The starting design was a nanobody (VHH) modelled against a DUF2795 domain-containing protein from the Patescibacteria group.

Target sequence: MDEMNMPKQKAAMVAHMDHVDYPASKQNLVEACNKMSGISDEDKKWFMENLPEGSYDNADDVKTALSM

Starting nanobody: EVQVVESGGGLVQPGGSLRLSCAASGFSSSSRIYNMAWYRQAPGNQHERVAIINSRGNTNYRDSVKGRFTISRDNAKNTGYLQMNSLKSEDTAVYYCATLIVSYDGGPRFRNYWGQGTQVTVSS

Folding the sequences together gives this model.
Amino acid sequence: MDEMNMPKQKAAMVAHMDHVDYPASKQNLVEACNKMSGISDEDKKWFMENLPEGSYDNADDVKTALSM
Amino acid sequence: EVQVVESGGGLVQPGGSLRLSCAASGFSSSSRIYNMAWYRQAPGNQHERVAIINSRGNTNYRDSVKGRFTISRDNAKNTGYLQMNSLKSEDTAVYYCATLIVSYDGGPRFRNYWGQGTQVTVSS
């Protein structure tokens, strides 16, 4: 898991993306994030704001798209 | 076919410098590099992201390399760079470039491509 300058809660969200069914749209990924327990609304908003609109073939593509 | 090729690795003494390059090619003219990142892997360790630069030039770094490493990109050449200064033995690893390419086919689609890696060895 790449945790470069990322708070623990954001790292948990990013790790959860390994369990999403791919290919996935941003909407699918945001829905998966919103279903997570223990993640603040602030971190869910961060995910929405930092993931570019489009489709993704795997979690690795998502992780690289999250430049923050 | 998309190709990502790293270069610039080598053997250097502690305190020395190296500049890594990452050249991406073989994607269509309607595609572009969205993000470029450098990862590294030392023997016995998992891959770790070292630095990333987005399409607007904003950067983020692993804490252990901040102030010593600088990532940059030249969009006209589809090439990214990692300037590594004040190298330490703990920086010894194979360095991999990851290039996130966006293409448009009914909407943006992101796909990550990896190079084969370049060895950086920091030793007295």
């Amino acid at each position: 898991m790449d945790e470069m300058n990322m708070p623990k809660q954001k790292a948990a969200m990013v790790a959860h993306m390994d369990h999403v069914d791919y290919p996935a749209s941003k909407q699918n990924l945001v829905e998966a994030c919103n279903k997570m327990s223990g993640i603040s609304d602030e971190d869910k908003k961060w995910f929405m704001e930092n993931l570019p609109e489009g489709s993704y073939d795997n979690a690795d593509d998502v992780k690289t798209a999250l430049s923050m | 076919e998309v190709q990502v090729v790293e270069s610039g690795g080598g053997l250097v003494q502690p305190g020395g410098s190296l500049r890594l390059s990452c050249a991406a090619s073989g994607f269509s003219s309607s595609s572009r590099i969205y993000n470029m990142a450098w990862y590294r892997q030392a023997p016995g360790n998992q891959h770790e992201r070292v630095a990333i630069i987005n399409s607007r030039g904003n950067t983020n770094y692993r804490d252990s390399v901040k102030g010593r490493f600088t990532i940059s990109r030249d969009n006209a050449k589809n090439t990214g760079y990692l300037q590594m200064n004040s190298l330490k033995s703990e920086d010894t690893a194979v360095y991999y470039c990851a290039t996130l390419i966006v293409s448009y086919d009914g909407g943006p689609r992101f796909r990550n491509y990896w190079g084969q890696g370049t060895q950086v060895t920091v030793s007295s």

Numbering is sequential along each chain and follows no antibody scheme. The nanobody's CDR3 lay along the target's P52–D57 loop and reached the adjoining helix, where binder L100 rested on target D61, T64 and A65. CDR1 met the same loop and helix, while CDR2 and nearby framework residues touched both ends of the target chain, around M4 and S67.

All structures and effects on binding here were computed from predicted interfaces, and none was measured. Each variant was compared with its parent, the best design up to that point.

## P108Q

P108Q scored level with the parent and was not kept. Glutamine traded the proline's packing against target G54 for a hydrogen bond to the E53 backbone. The main-chain bond to target S55 survived and may have mattered more than either side chain.

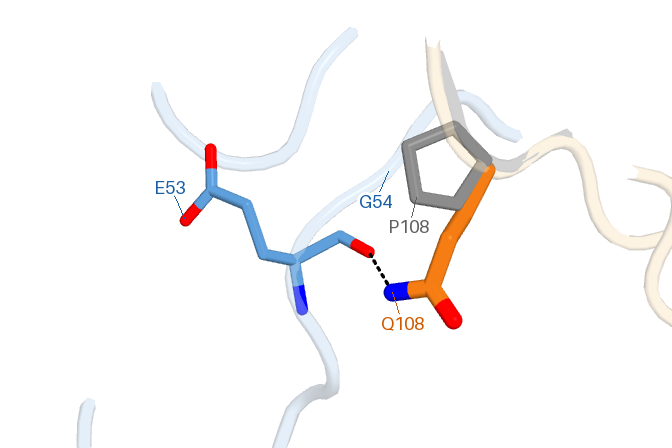
P108Q beside target E53 and G54, with the old side chain in gray, the new one in orange and target residues in blue. Dashes in these pictures mark polar contacts in a single prediction; the text follows the consensus of the predictions, so the two can differ.

## F110I

The calculation neither favored nor disfavored F110I, so the parent stayed. Like phenylalanine, isoleucine lay against target P52, G54 and Y56 and paired its backbone with S55. An aromatic ring was apparently not essential for covering this loop.

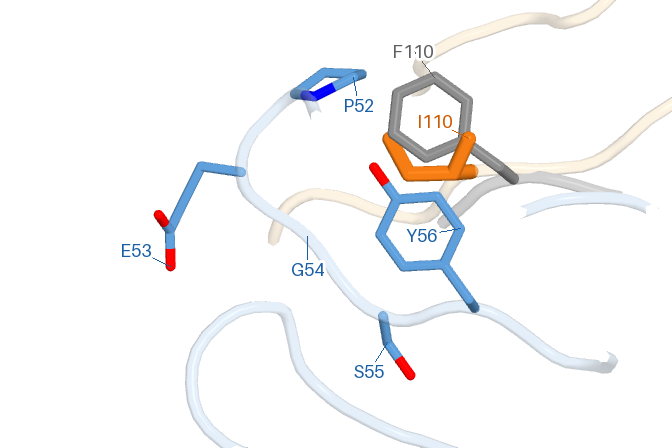
F110I against the target stretch from P52 to Y56.

## R109Y

R109Y made no appreciable difference to the score and was set aside. The salt bridge to target D57 was lost, but tyrosine hydrogen-bonded to that carboxylate and leaned on P23, S55 and D57, which plausibly compensated.

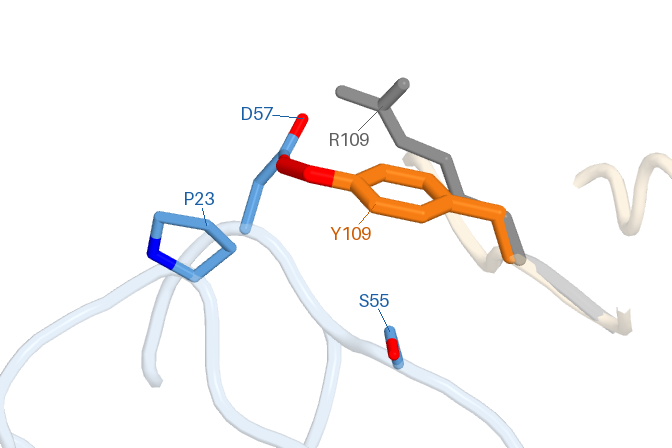
R109Y with target P23, S55 and D57.

## N35Y + Y61F

The double mutation N35Y + Y61F scored below the parent. Binder N35 had hydrogen-bonded to the backbone of target T64 and A65, and binder Y61 had bonded to target N5 through its main chain. The variant could not be placed reliably. Since phenylalanine retains that main chain, crowding by Y35 seemed the likelier cause, though neither mutation was tested alone.

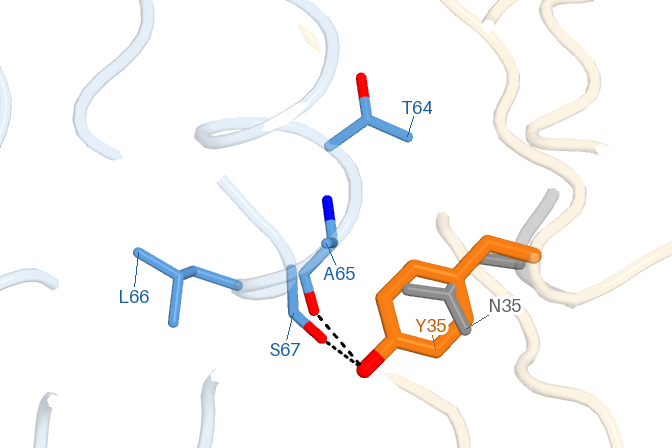
N35Y next to target T64, A65, L66 and S67.

## N35A + N58Y

N35A + N58Y scored far above the parent and replaced it. In CDR1, alanine gave up the hydrogen bonds to target T64 and A65 and only grazed T64, while binder Y34 gained contact with target A65. Position 58 in CDR2 had no consistent target contact before or after. A smaller residue at 35 may have let CDR1 settle against the helix, but the gain could be credited only to the pair.

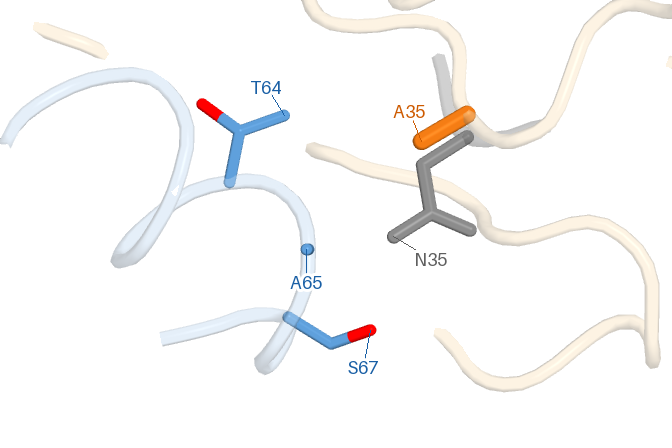
N35A near target T64, A65 and S67.

## F110N

F110N was strongly disfavored by the calculation. Asparagine kept the backbone bond to target S55 and contact with Y56, and added hydrogen bonds to Y56 and the E53 backbone. It no longer covered P52 or G54, however, suggesting that polar bonds were a poor substitute for nonpolar packing here.

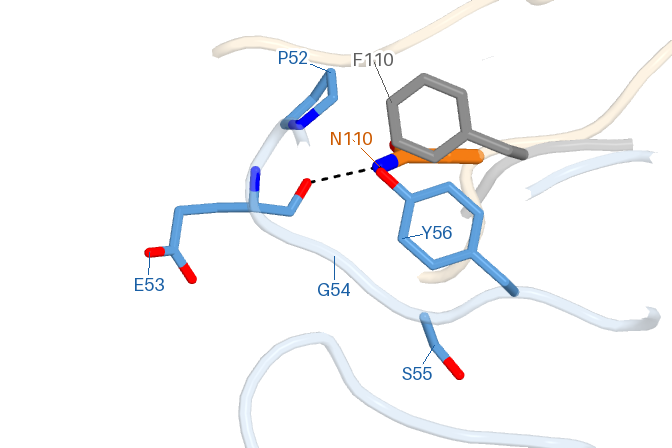
F110N alongside target P52 through Y56.

## L100S

With L100S, the nanobody was expected to be a weaker binder. Leucine had spanned target D61, T64 and A65, whereas serine reached only T64, and binder F110 also lost contact with target G54. The short polar side chain probably left too much of the helix uncovered.

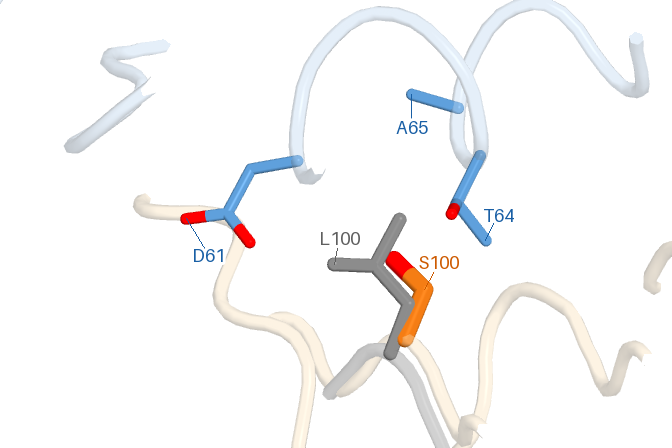
L100S facing target D61, T64 and A65.

## Y34G

Y34G fell far below the parent in score. The tyrosine had bridged the target's loop and helix by touching P52 and A65, and with glycine no dependable binding arrangement emerged. Loss of the ring, perhaps with added flexibility in CDR1, was a reasonable explanation.

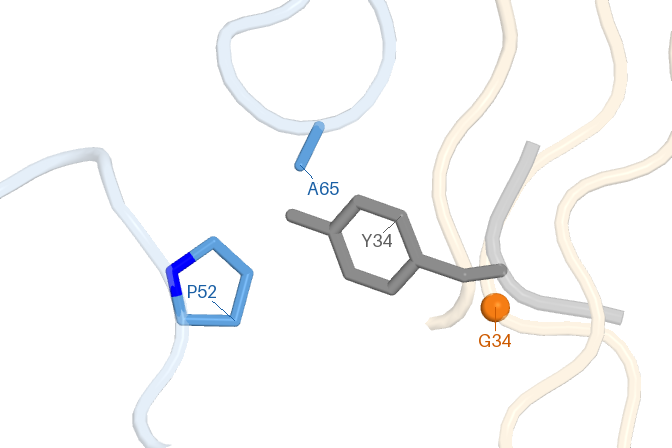
Y34G with target P52 and A65.

## L100F

The calculation heavily disfavored L100F. Leucine's fit against target D61, T64 and A65 gave way to an uncertain placement. Phenylalanine is also hydrophobic, so the likely difficulty was accommodating a larger, rigid ring.

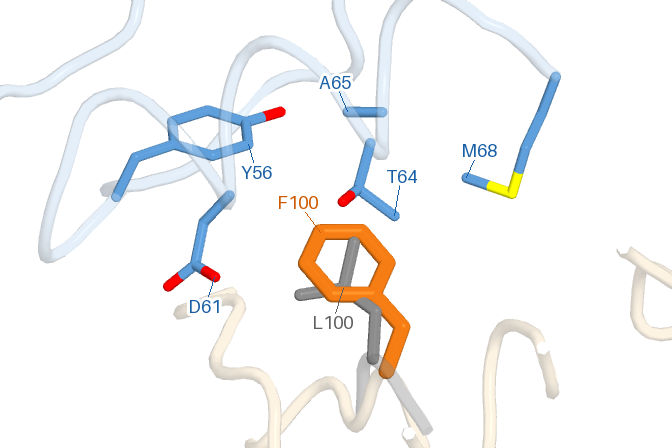
L100F among target Y56, D61, T64, A65 and M68.

## L100I

L100I was expected to bind much more weakly than the parent, and its contacts could not be assigned. Isoleucine matches leucine in size but branches nearer the backbone, which may have spoiled the fit against target D61, T64 and A65.

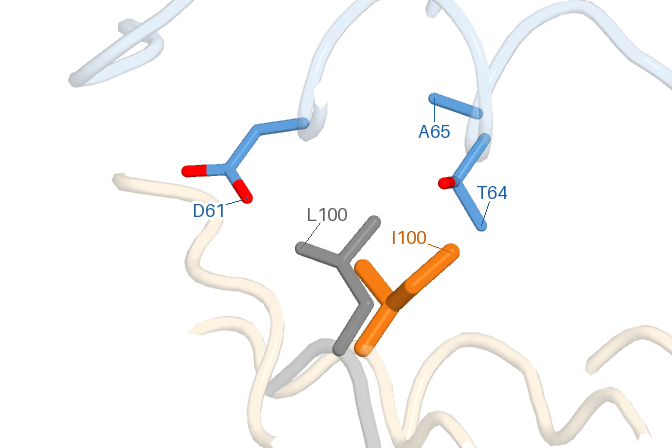
L100I beside target D61, T64 and A65.

## N60M

N60M scored far below the parent. There, this CDR2 asparagine touched target M4 and hydrogen-bonded to the backbones of N5 and S67, linking both ends of the target chain. A methionine side chain cannot replace those bonds, which may be why the variant found no well-defined position.

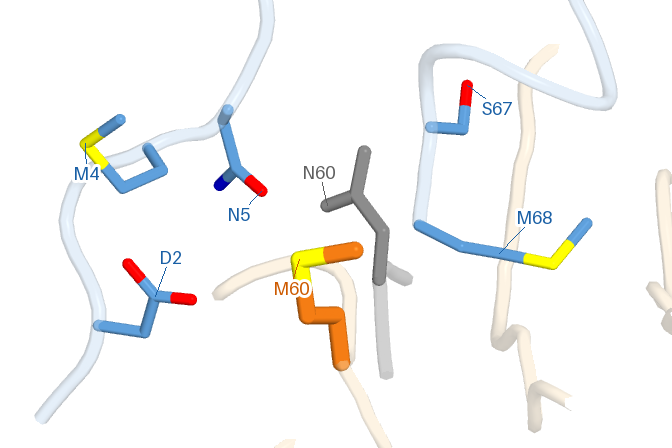
N60M amid target D2, M4, N5, S67 and M68.

## R109Q

A much weaker binder was predicted for R109Q. It removed the charge that paired with target D57, and the resulting complex was too uncertain to interpret. Tyrosine had been tolerated in the earlier parent, so glutamine perhaps suffered from offering neither a salt bridge nor a broad packing surface.

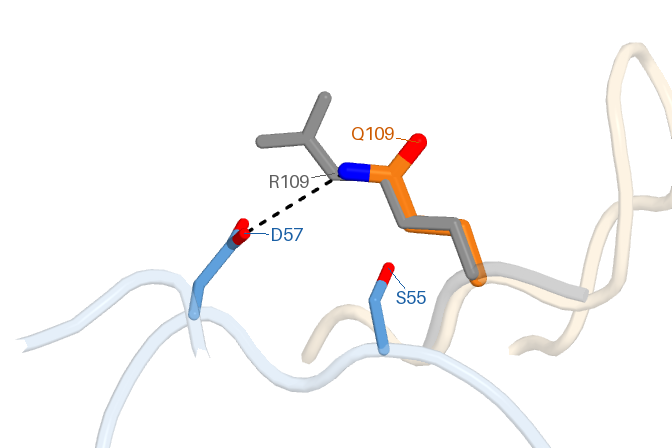
R109Q near target S55 and D57.

## F110M

F110M was sharply disfavored. Methionine retained contact with target P52 and Y56 and the backbone bond to S55, losing only G54. Asparagine had also lost G54, whereas isoleucine had kept it in the earlier parent, but so small a difference did not fully explain the drop.

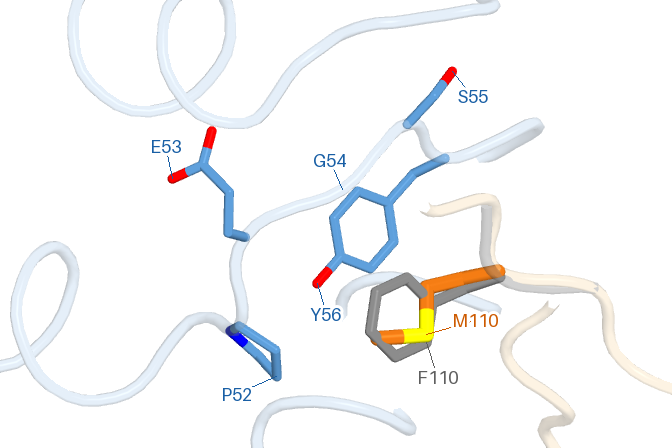
F110M against target P52 through Y56.

## R32Y

R32Y scored above the parent and was carried forward with N35A + N58Y. Neither arginine nor tyrosine at this CDR1 position touched the target consistently. Elsewhere, binder R62 gained a hydrogen bond to the backbone of target D2, but the contacts offered no direct explanation.

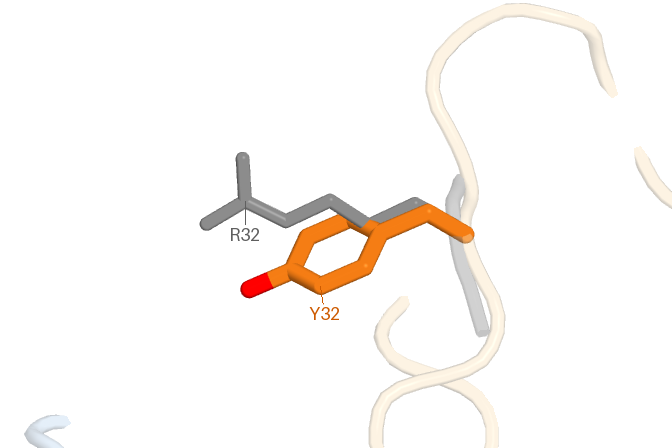
R32Y, with no target residue close enough to be drawn.

## L100I with Y32

On the parent carrying Y32, L100I again scored far lower. Leucine's contacts with target D61, T64 and A65 had no trustworthy counterpart in the variant, so the CDR1 change had apparently not made this site more forgiving.

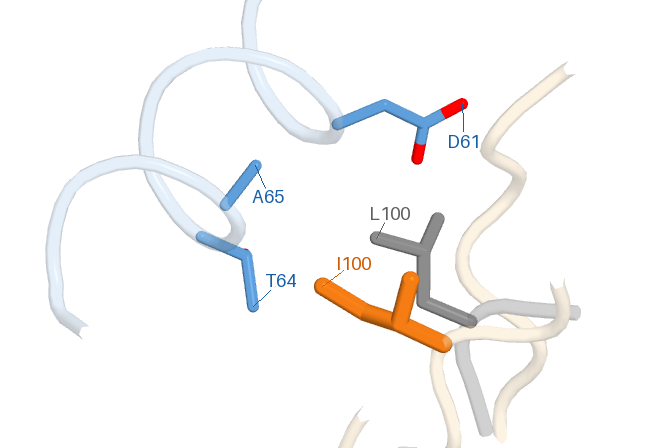
L100I shown with target D61, T64 and A65.

## L100F with Y32

L100F was expected to be a much weaker binder on this parent too. Where leucine had sat on target D61, T64 and A65, the ring could not be positioned with confidence, again consistent with too little room.

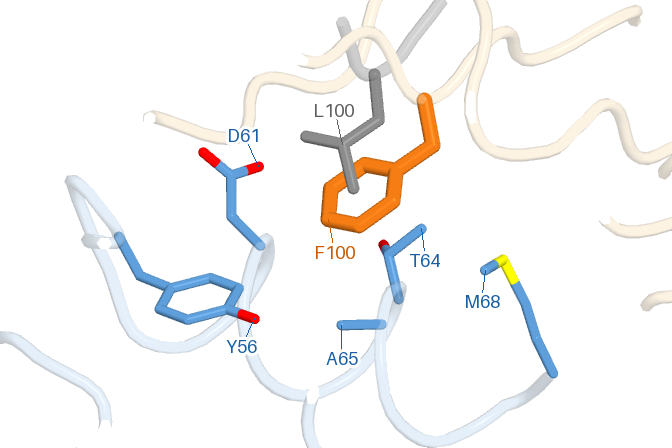
L100F near target Y56, D61, T64, A65 and M68.

## L100V

The calculation strongly disfavored L100V and left its docking unresolved. Valine branches early, like isoleucine, and is shorter than leucine, so it probably could not reach across target D61, T64 and A65.

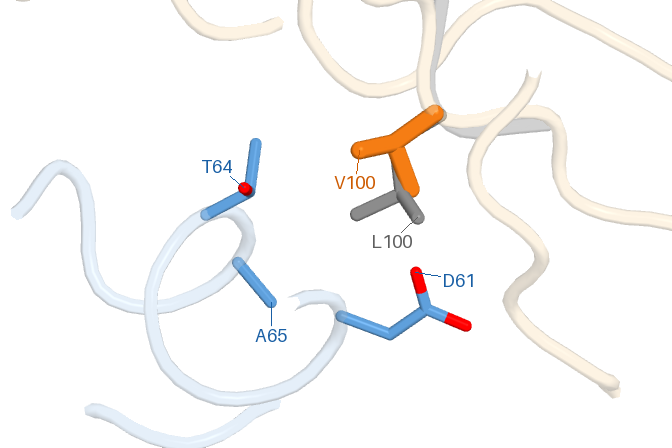
L100V opposite target D61, T64 and A65.

## N112R

N112R was favored by the calculation and was kept. In the parent, this CDR3 asparagine only brushed target D61. Arginine lay against both D60 and D61 and formed salt bridges with them, its length and charge plausibly suiting this acidic end of the helix. Binder A35 also settled onto target T64, and binder N54 gained hydrogen bonds to target A65 and S67.

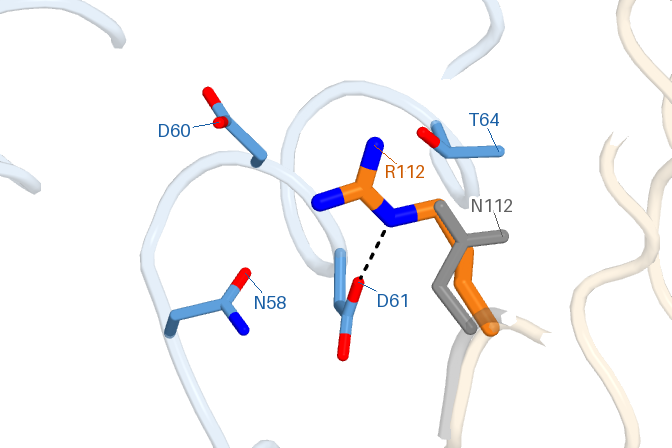
N112R with target N58, D60, D61 and T64.

## What the predictions favor

The best design carried R32Y + N35A + N58Y + N112R. It scored far above the start and had a confidently predicted interface.

Final nanobody: EVQVVESGGGLVQPGGSLRLSCAASGFSSSSYIYAMAWYRQAPGNQHERVAIINSRGYTNYRDSVKGRFTISRDNAKNTGYLQMNSLKSEDTAVYYCATLIVSYDGGPRFRRYWGQGTQVTVSS

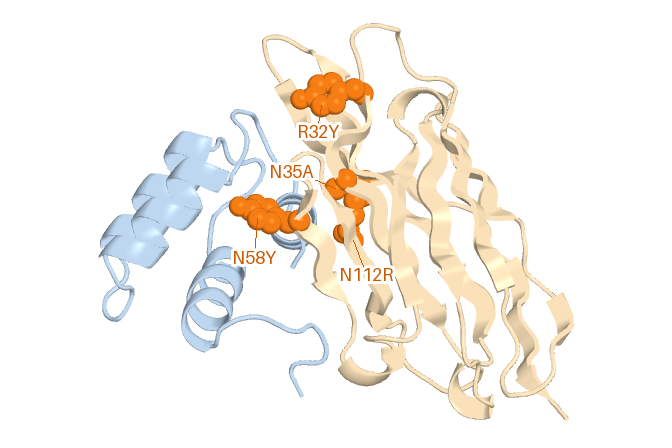
The whole final complex, with the target in pale blue, the binder in pale orange and side chains that differ from the start as orange spheres.

Against this target, the predictions favored a closely fitted nonpolar center. Binder position 100 needed leucine against the helix, since serine, valine, isoleucine and phenylalanine all scored lower. Tyrosine at 34 bridged helix and loop, and position 110 needed to cover target P52, G54 and Y56, as phenylalanine did and, in the starting design, isoleucine. Alanine at 35 was favored together with tyrosine at 58, and tyrosine at 32 helped for reasons the contacts did not reveal.

Around that center, the predictions favored matched polar groups: arginine at 112 for target D60 and D61, arginine or possibly tyrosine at 109 for target D57, and asparagine at binder position 60 for the target's backbone. The changes to avoid were reshaping L100, stripping the ring from 34, placing asparagine or methionine at 110, glutamine at 109 or methionine at 60, and probably adding bulk at 35.